# Design review: a minibinder against an AbiEii/AbiGii family nucleotidyl transferase

The target is a nucleotidyl transferase of the AbiEii/AbiGii toxin family from the Terrabacteria group, possibly a single domain of the full protein. Its site is an exposed strand edge with adjoining loops. The structures and binding effects described here may be plausible, but all are computed and none is measured.

Target sequence: MFVNSDFSDLLRLFNANQVKYLVIGGYALIQYAEPRYTTDLDLWINADASNAQAVYRALREFGAPLADLTAADFAQEGYFYQMGVPPVRVDILMDIPGAIFAEAWPRRMEVDFDGLLAPFIARQDLIAAKRAAGRPQDLL

Starting binder, 71 residues: RRRYETLEEYEEDARYYFRRGNVAIVAFEEDGELAAVVLILDPDTGELLALLYRKLPDEDDLFAYVDEIFR

This is the structural model for those sequences.
Amino acid sequence: MFVNSDFSDLLRLFNANQVKYLVIGGYALIQYAEPRYTTDLDLWINADASNAQAVYRALREFGAPLADLTAADFAQEGYFYQMGVPPVRVDILMDIPGAIFAEAWPRRMEVDFDGLLAPFIARQDLIAAKRAAGRPQDLL
Amino acid sequence: RRRYETLEEYEEDARYYFRRGNVAIVAFEEDGELAAVVLILDPDTGELLALLYRKLPDEDDLFAYVDEIFR
């Protein structure tokens, strides 16, 4: 799996701050369905207040462009945050179609992502979310 | 619909546009609601660095949100 070092640096900070997140989208697809060389990093976070604080802290430590945004913006279902430009883009999603983070979290698969362990959405949950969205691109 | 890549693309579709310094807020109609996007720009180059997307029920909520972000 070919990974930009900025992605592994971000996930290392998420892990260090004990962020609850699931890798979804293209990298999850690589794990279960289609080999690829690179893709954007798509992360589904648990959008509760304590996890939003951990996400915001990790993003500040990373040097992410946050301007006047606050941790509360990461606790709002229906929001998403994007930084970077293709092919080095990160999407942080506070929810995804047809899926509940608390239900998907216990089924997570810990995967070696460029030399660190990162939690990935389970294959069954990825399939269920794609069905609810009706289009593969809705998860990307 | 996929979000755009540049401030100019967001501006062309925007029903509302607000700006203070390196932060812009654009809004468009989506399914009877407003999609509001906070655009975070490079203060030196004006390039789009990051964004936050949300939905709002109407213009009153949009104007309140703009006031909150730009306070």

The binder's fourth strand pairs with the target's edge: binder Leu49, Leu51 and Tyr53 make backbone hydrogen bonds to target Gly84, Gln82 and Phe80, respectively. Binder Ile40 rests on the target loop from Pro65 to Leu69, while binder Arg3 and Glu5 form salt bridges with target Asp91 and Arg89.

Mutations always refer to the binder. Each trial is built on, and compared with, the template, meaning the best design so far.

## The pairing strand and its neighbours

Trial 1. With Ala50Leu in place, the binder is predicted to bind far worse. Ala50, on the pairing strand, fits against target Pro65, Tyr81 and Met83. Leucine yields no reliable complex, which suggests that the space is too tight for it.

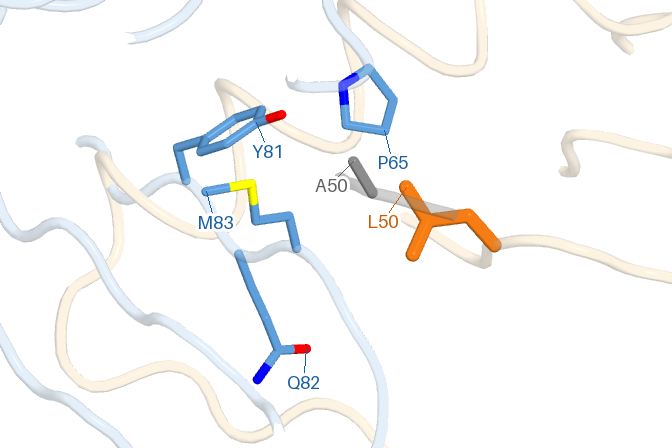
Ala50Leu overlaid on the template's pose near target Pro65, Tyr81 and Met83, with the old side chain gray, the new one orange and target residues blue. The close-ups each come from a single predicted structure, whose polar contacts are dashed; the description keeps to bonds found in a majority of the models.

Trial 2 tries Ala50Ile; binding drops sharply, per the model. Again the binder has no dependable placement. Isoleucine generally suits strands, so bulk is the likelier problem for both replacements.

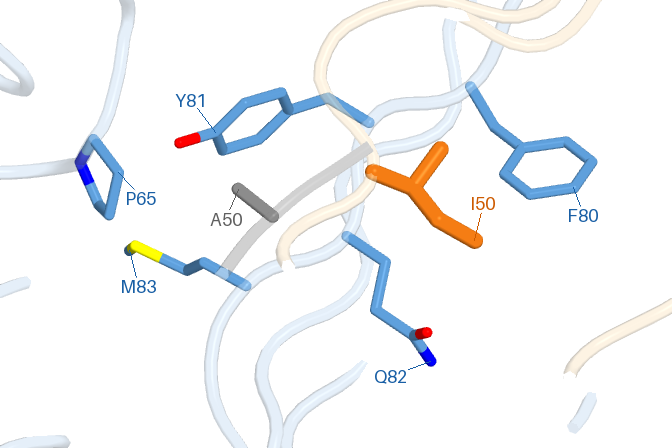
Ala50Ile overlaid on the template's pose near target Pro65, Tyr81 and Met83.

Trial 3. Lys55Pro likely favors complex formation, according to the prediction. The lysine, at the end of the pairing strand, has no lasting contact, whereas proline lies against target Gly78 and Tyr79. Its compact ring may both fit this surface and stiffen the strand's end. This variant becomes the template.

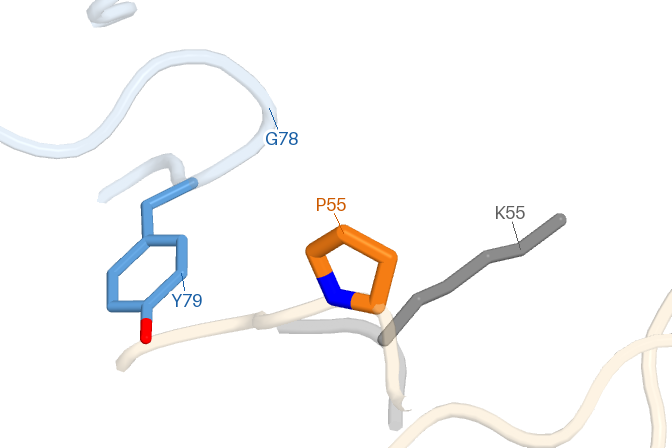
Lys55Pro beside target Gly78 and Tyr79.

Trial 4. With Ile40Leu/Leu49Ala/Leu51Gly, the binder is expected to bind worse. Leu40 keeps the same loop partners, and Ala49 still touches target Pro65 and bonds to Gly84. Gly51 retains its backbone bond to target Gln82 but no longer packs against it. That loss and glycine's flexibility could matter, though the three mutations cannot be separated here.

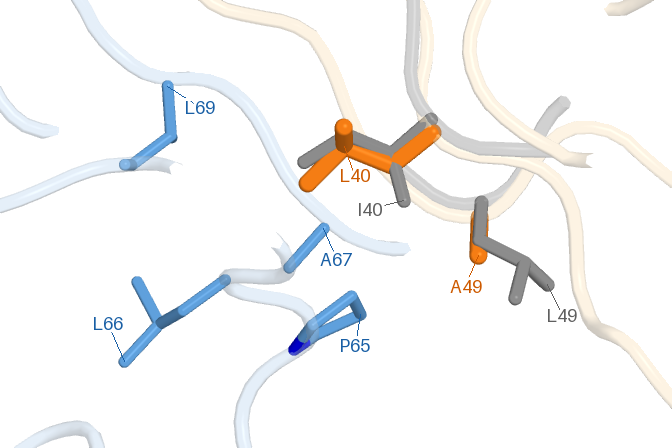
Ile40Leu and Leu49Ala with target Pro65, Leu66, Ala67 and Leu69.

Trial 5 tries Leu52Phe; modelled binding falls steeply. Leu52 sits among target Leu69, Asp73, Tyr79 and Tyr81. Phenylalanine also reaches target Phe80 and Met94, while binder Ile40 loses touch with target Leu69. The ring may crowd a pocket that leucine already fills, so more contact need not mean a better fit.

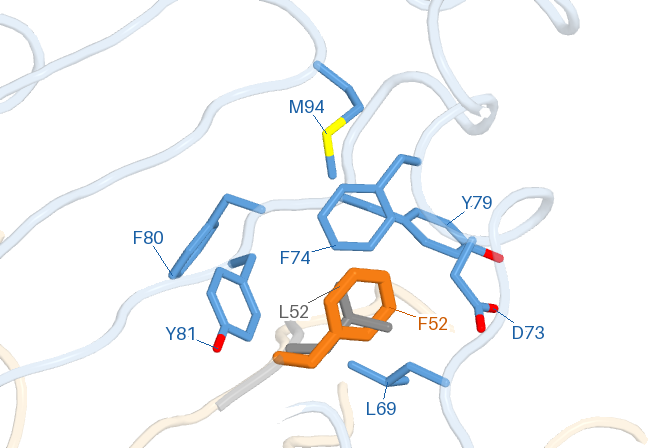
Leu52Phe among target Leu69, Asp73, Tyr79, Phe80, Tyr81 and Met94.

Trial 6. Val23Thr/Ala50Gly/Leu51Val is predicted to disfavor complex formation. On the second strand, Thr23 turns a glancing contact into a hydrogen bond with target Asp68. However, Gly50 only grazes the target, and Val51 keeps its backbone bond to target Gln82 without the packing. Thinner packing along the strand may outweigh the new bond.

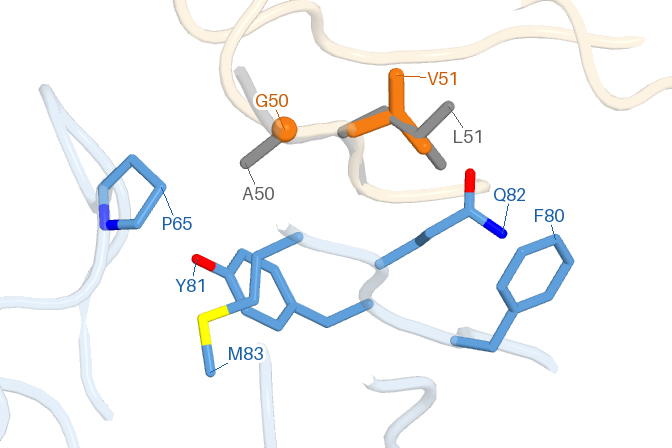
Ala50Gly and Leu51Val with target Pro65, Tyr81, Gln82 and Met83.

## The flanking loop and the binder's periphery

Trial 7. Carrying Ile40Phe, the binder is predicted to bind worse. Isoleucine, on the third strand, covers target Pro65, Leu66, Ala67 and Leu69, while phenylalanine holds only Ala67 and Leu69. A flat ring seems to follow this loop less closely than a branched aliphatic chain.

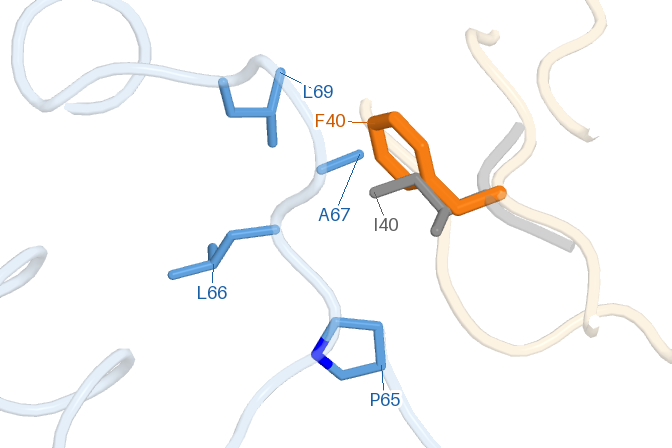
Ile40Phe against target Pro65, Leu66, Ala67 and Leu69.

Trial 8 tries Pro55Leu; binding drops in the model. Leucine merely brushes target Gly78 and gives up Tyr79. With lysine also inferior here, proline's advantage appears to come from shape or rigidity more than from hydrophobicity.

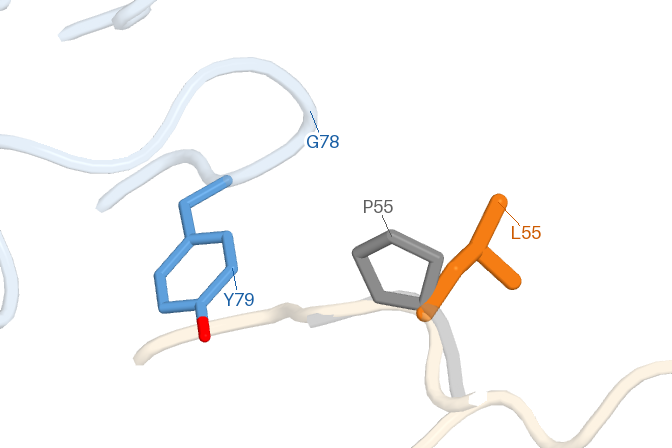
Pro55Leu beside target Gly78 and Tyr79.

Trial 9. Val23Tyr likely works against complex formation, as computed. Valine skims target Ala67 and Asp68, and tyrosine settles on Ala67. The contacts do not explain the decline.

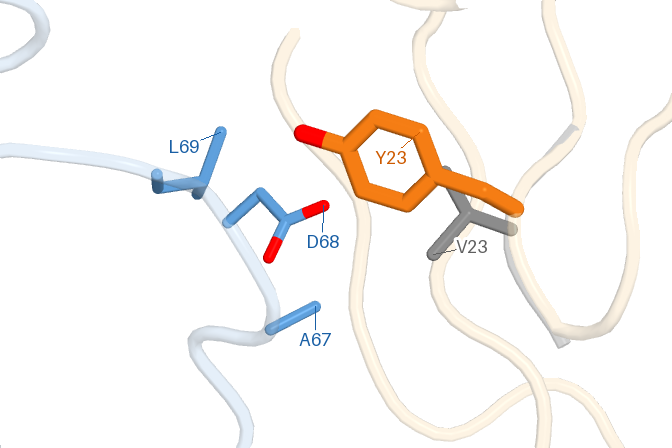
Val23Tyr near target Ala67, Asp68 and Leu69.

Trial 10. With Arg15Lys, the binder is expected to bind about the same. Neither side chain on the first strand engages the target steadily, and the positive charge is preserved. The template keeps arginine.

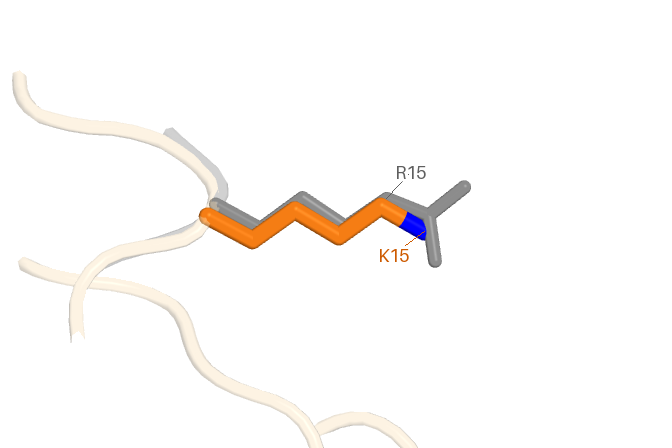
Arg15Lys, with no target residue near enough to draw.

Trial 11 tries Glu11Ile/Ile40Phe/Asp60Glu; predicted binding weakens. Binder positions 11 and 60 lie in helices and make no stable target contact before or after. Phe40 again loses target Pro65 and Leu66, and binder Glu5 trades its salt bridge with target Arg89 for contact with Pro86. Given trial 7, Phe40 could account for the decline.

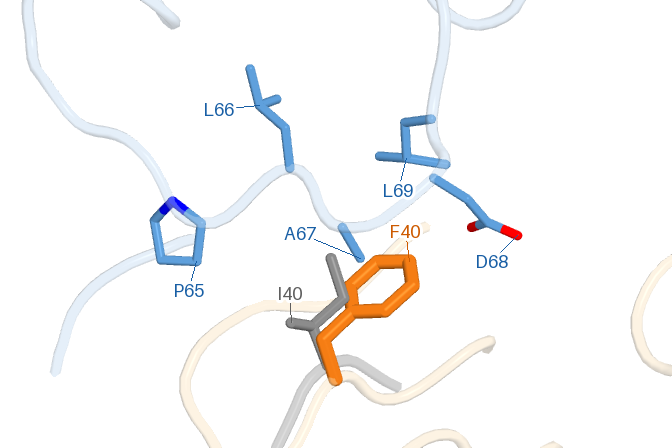
Ile40Phe from trial 11, against the target loop from Pro65 to Leu69.

Trial 12. Glu11Ile/Ile40Phe/Pro55Lys strongly disfavors complex formation in the prediction. Ile11 stays out of contact, Phe40 covers less of the loop, and Lys55 lets go of target Gly78 and Tyr79. Phe40 and Lys55 each fare worse in single comparisons, so their costs plausibly add.

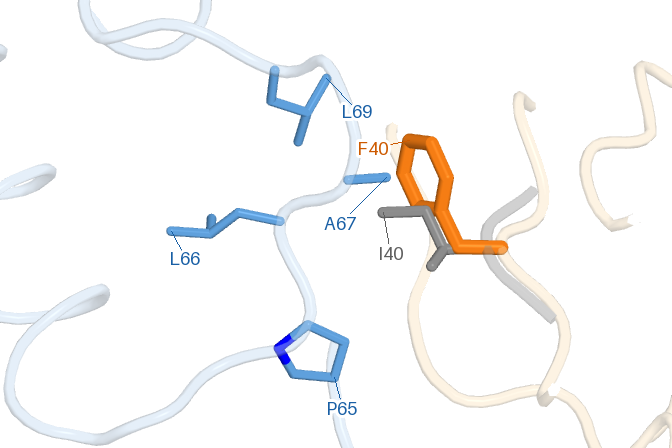
Ile40Phe from trial 12, with target Pro65, Leu66, Ala67 and Leu69.

## The strand, its adjoining loops and the second helix

Trial 13. With Leu51Ala, the binder is predicted to bind worse. The backbone bond to target Gln82 survives and binder Glu5 picks up target Pro86, but the side-chain packing on Gln82 disappears. Glycine and valine lose it too, so this position appears to need leucine's reach.

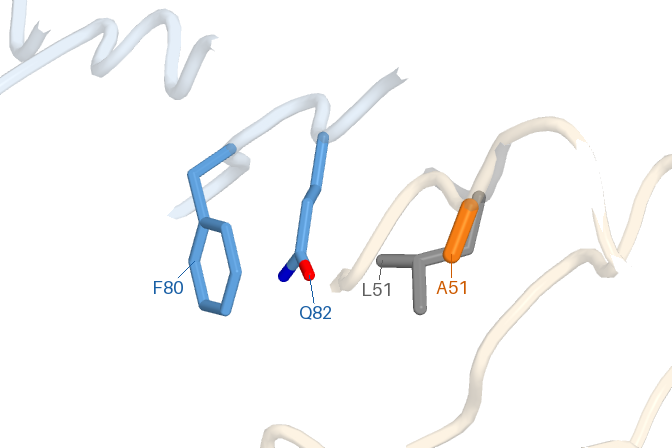
Leu51Ala beside target Phe80 and Gln82.

Trial 14 tries Pro57Glu; binding rises, per the model. Neither residue, in the loop after the pairing strand, has a persistent target contact, but binder Val38 now packs against target Leu69. The effect is presumably indirect, perhaps a freer loop letting the sheet settle. Glu57 joins Pro55 in the template.

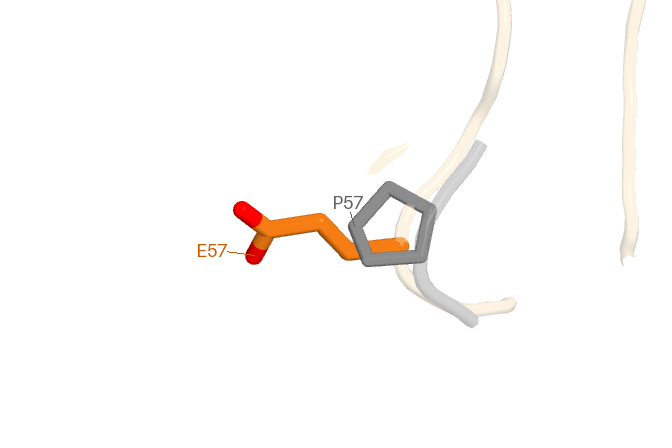
Pro57Glu, with no target residue within drawing range.

Trial 15. Glu68Arg is expected to leave complex formation essentially unaffected. On the binder's second helix, arginine forms a salt bridge with target Asp73, where glutamate had no steady contact. Such pairs often gain little when they compete with water. The template is unchanged.

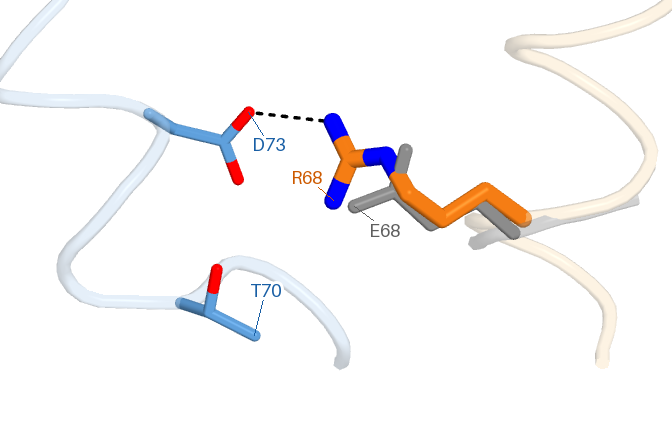
Glu68Arg near target Thr70 and Asp73.

Trial 16. With Leu49Tyr/Leu52Ile/Tyr53Trp, the binder is predicted to bind far worse. The original residues pack against target Pro65, the pocket around Tyr79, and Phe80, respectively, and the variant has no trustworthy bound arrangement. Added bulk and altered branching may upset the strand pairing, but no single mutation can be blamed.

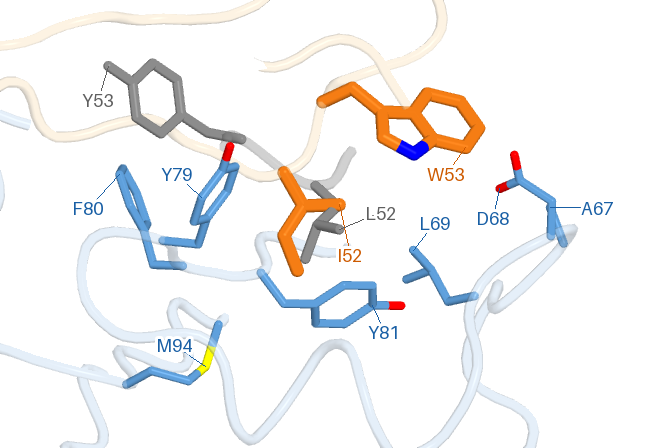
Leu52Ile and Tyr53Trp near target Leu69, Tyr79, Phe80 and Tyr81.

Trial 17 tries Leu49Glu; computed binding drops sharply. Leu49 lies on target Pro65 and bonds to the Gly84 backbone, while the glutamate variant finds no convincing placement. Holding a charge against this nonpolar patch is probably costly.

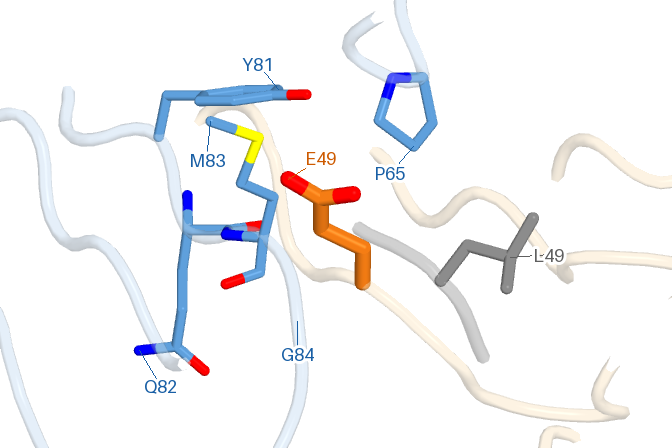
Leu49Glu overlaid on the template's pose near target Pro65, Met83 and Gly84.

Trial 18. Leu48Ile/Leu62Phe/Glu68Arg likely favors complex formation, by prediction. Ile48, in the loop before the pairing strand, just reaches target Val85, while Phe62 and Arg68 on the second helix have no steady target contact. Binder Arg2 gains packing and a hydrogen bond with target Gln82, though it nears the like-charged Arg89. Binder Arg3 moves away from that arginine and loses a salt bridge to target Asp40, and binder Ile40 loses target Leu69.

The gain may reflect this rearrangement of the binder's N terminus. Arg68 alone made no clear difference, and the other two mutations are not isolated. All three enter the template.

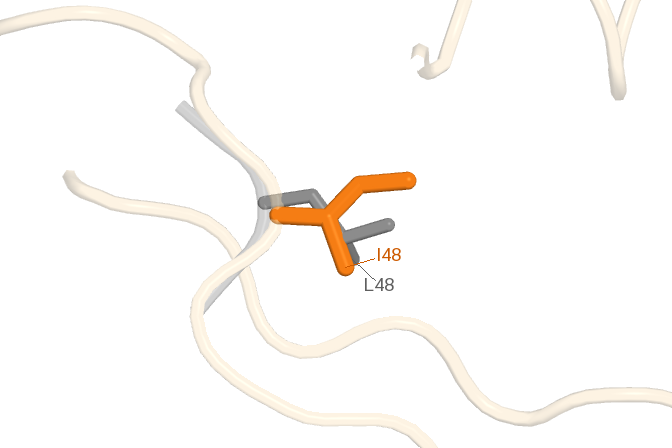
Leu48Ile, with no target residue close enough to be shown.

Trial 19. With Arg2Pro/Leu52Phe/Ile69Arg, the binder is expected to bind far worse. Pro2 still touches target Gln82 and Arg89 but lacks arginine's hydrogen bonds to Gln82 and Gly84. Phe52 keeps leucine's partners. Binder Arg69 replaces a faint contact with a salt bridge to target Asp68, while binder Arg20 loses its own bridge to that residue. Binder Val38 and Tyr65 also release target Leu69 and Asp73. Trial 5 makes Phe52 a suspect, although the other mutations may contribute.

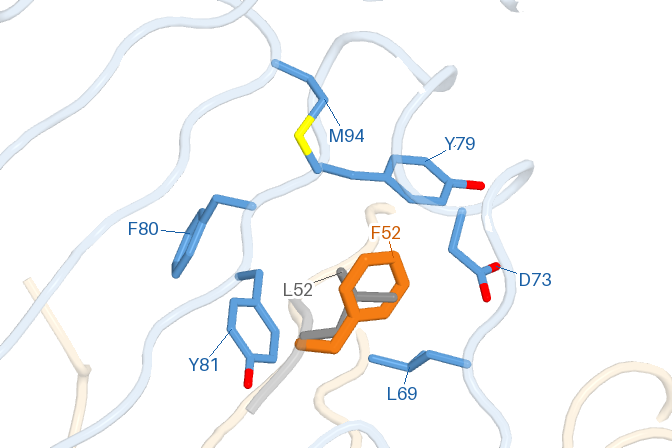
Leu52Phe from trial 19, among target Leu69, Asp73, Tyr79 and Tyr81.

## The whole interface

The best design comes from trial 18 and carries Leu48Ile/Lys55Pro/Pro57Glu/Leu62Phe/Glu68Arg. It is predicted to bind far better than the starting binder, with a confidently modelled interface.

Final binder: RRRYETLEEYEEDARYYFRRGNVAIVAFEEDGELAAVVLILDPDTGEILALLYRPLEDEDDFFAYVDRIFR

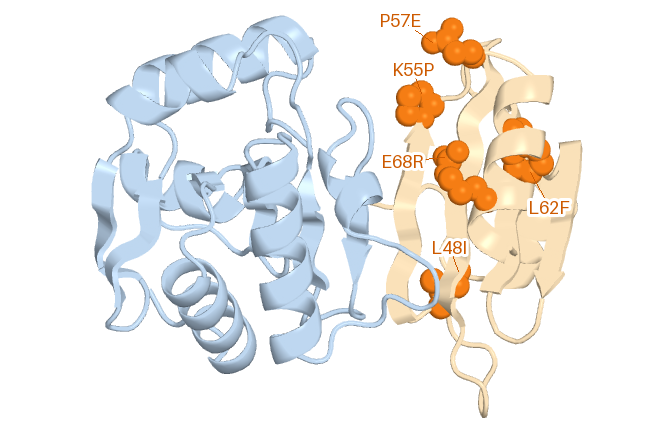
The final complex, with the target pale blue, the binder pale orange and side chains that differ from the start as orange spheres.

The predictions favor a binder strand paired with target Phe80, Gln82 and Gly84, carrying closely sized side chains. On the binder, that means nonpolar Leu49 against target Pro65, small Ala50 beside Tyr81 and Met83, Leu51 reaching over Gln82, and Leu52 between Leu69 and Tyr79. Binder Tyr53 and Arg54 cover target Phe80 and Tyr79, and Pro55 finishes the strand against Gly78 and Tyr79. Aliphatic binder Ile40 and Val38 hold the flanking loop.

At the rim, binder Arg2, Glu5, Arg20 and Tyr65 make polar contacts with target Gln82, Arg89, Asp68 and Asp73, respectively, although their individual worth is untested. Binder Glu57 is favored over proline without directly engaging the target.

The predictions argue against bulk at binder position 50, aromatic rings at 23, 40 or 52, a negative charge at 49, a shorter side chain at 51, and replacing Pro55. An added salt bridge or hydrogen bond is no guarantee of improvement, so preserving the strand's close fit comes first.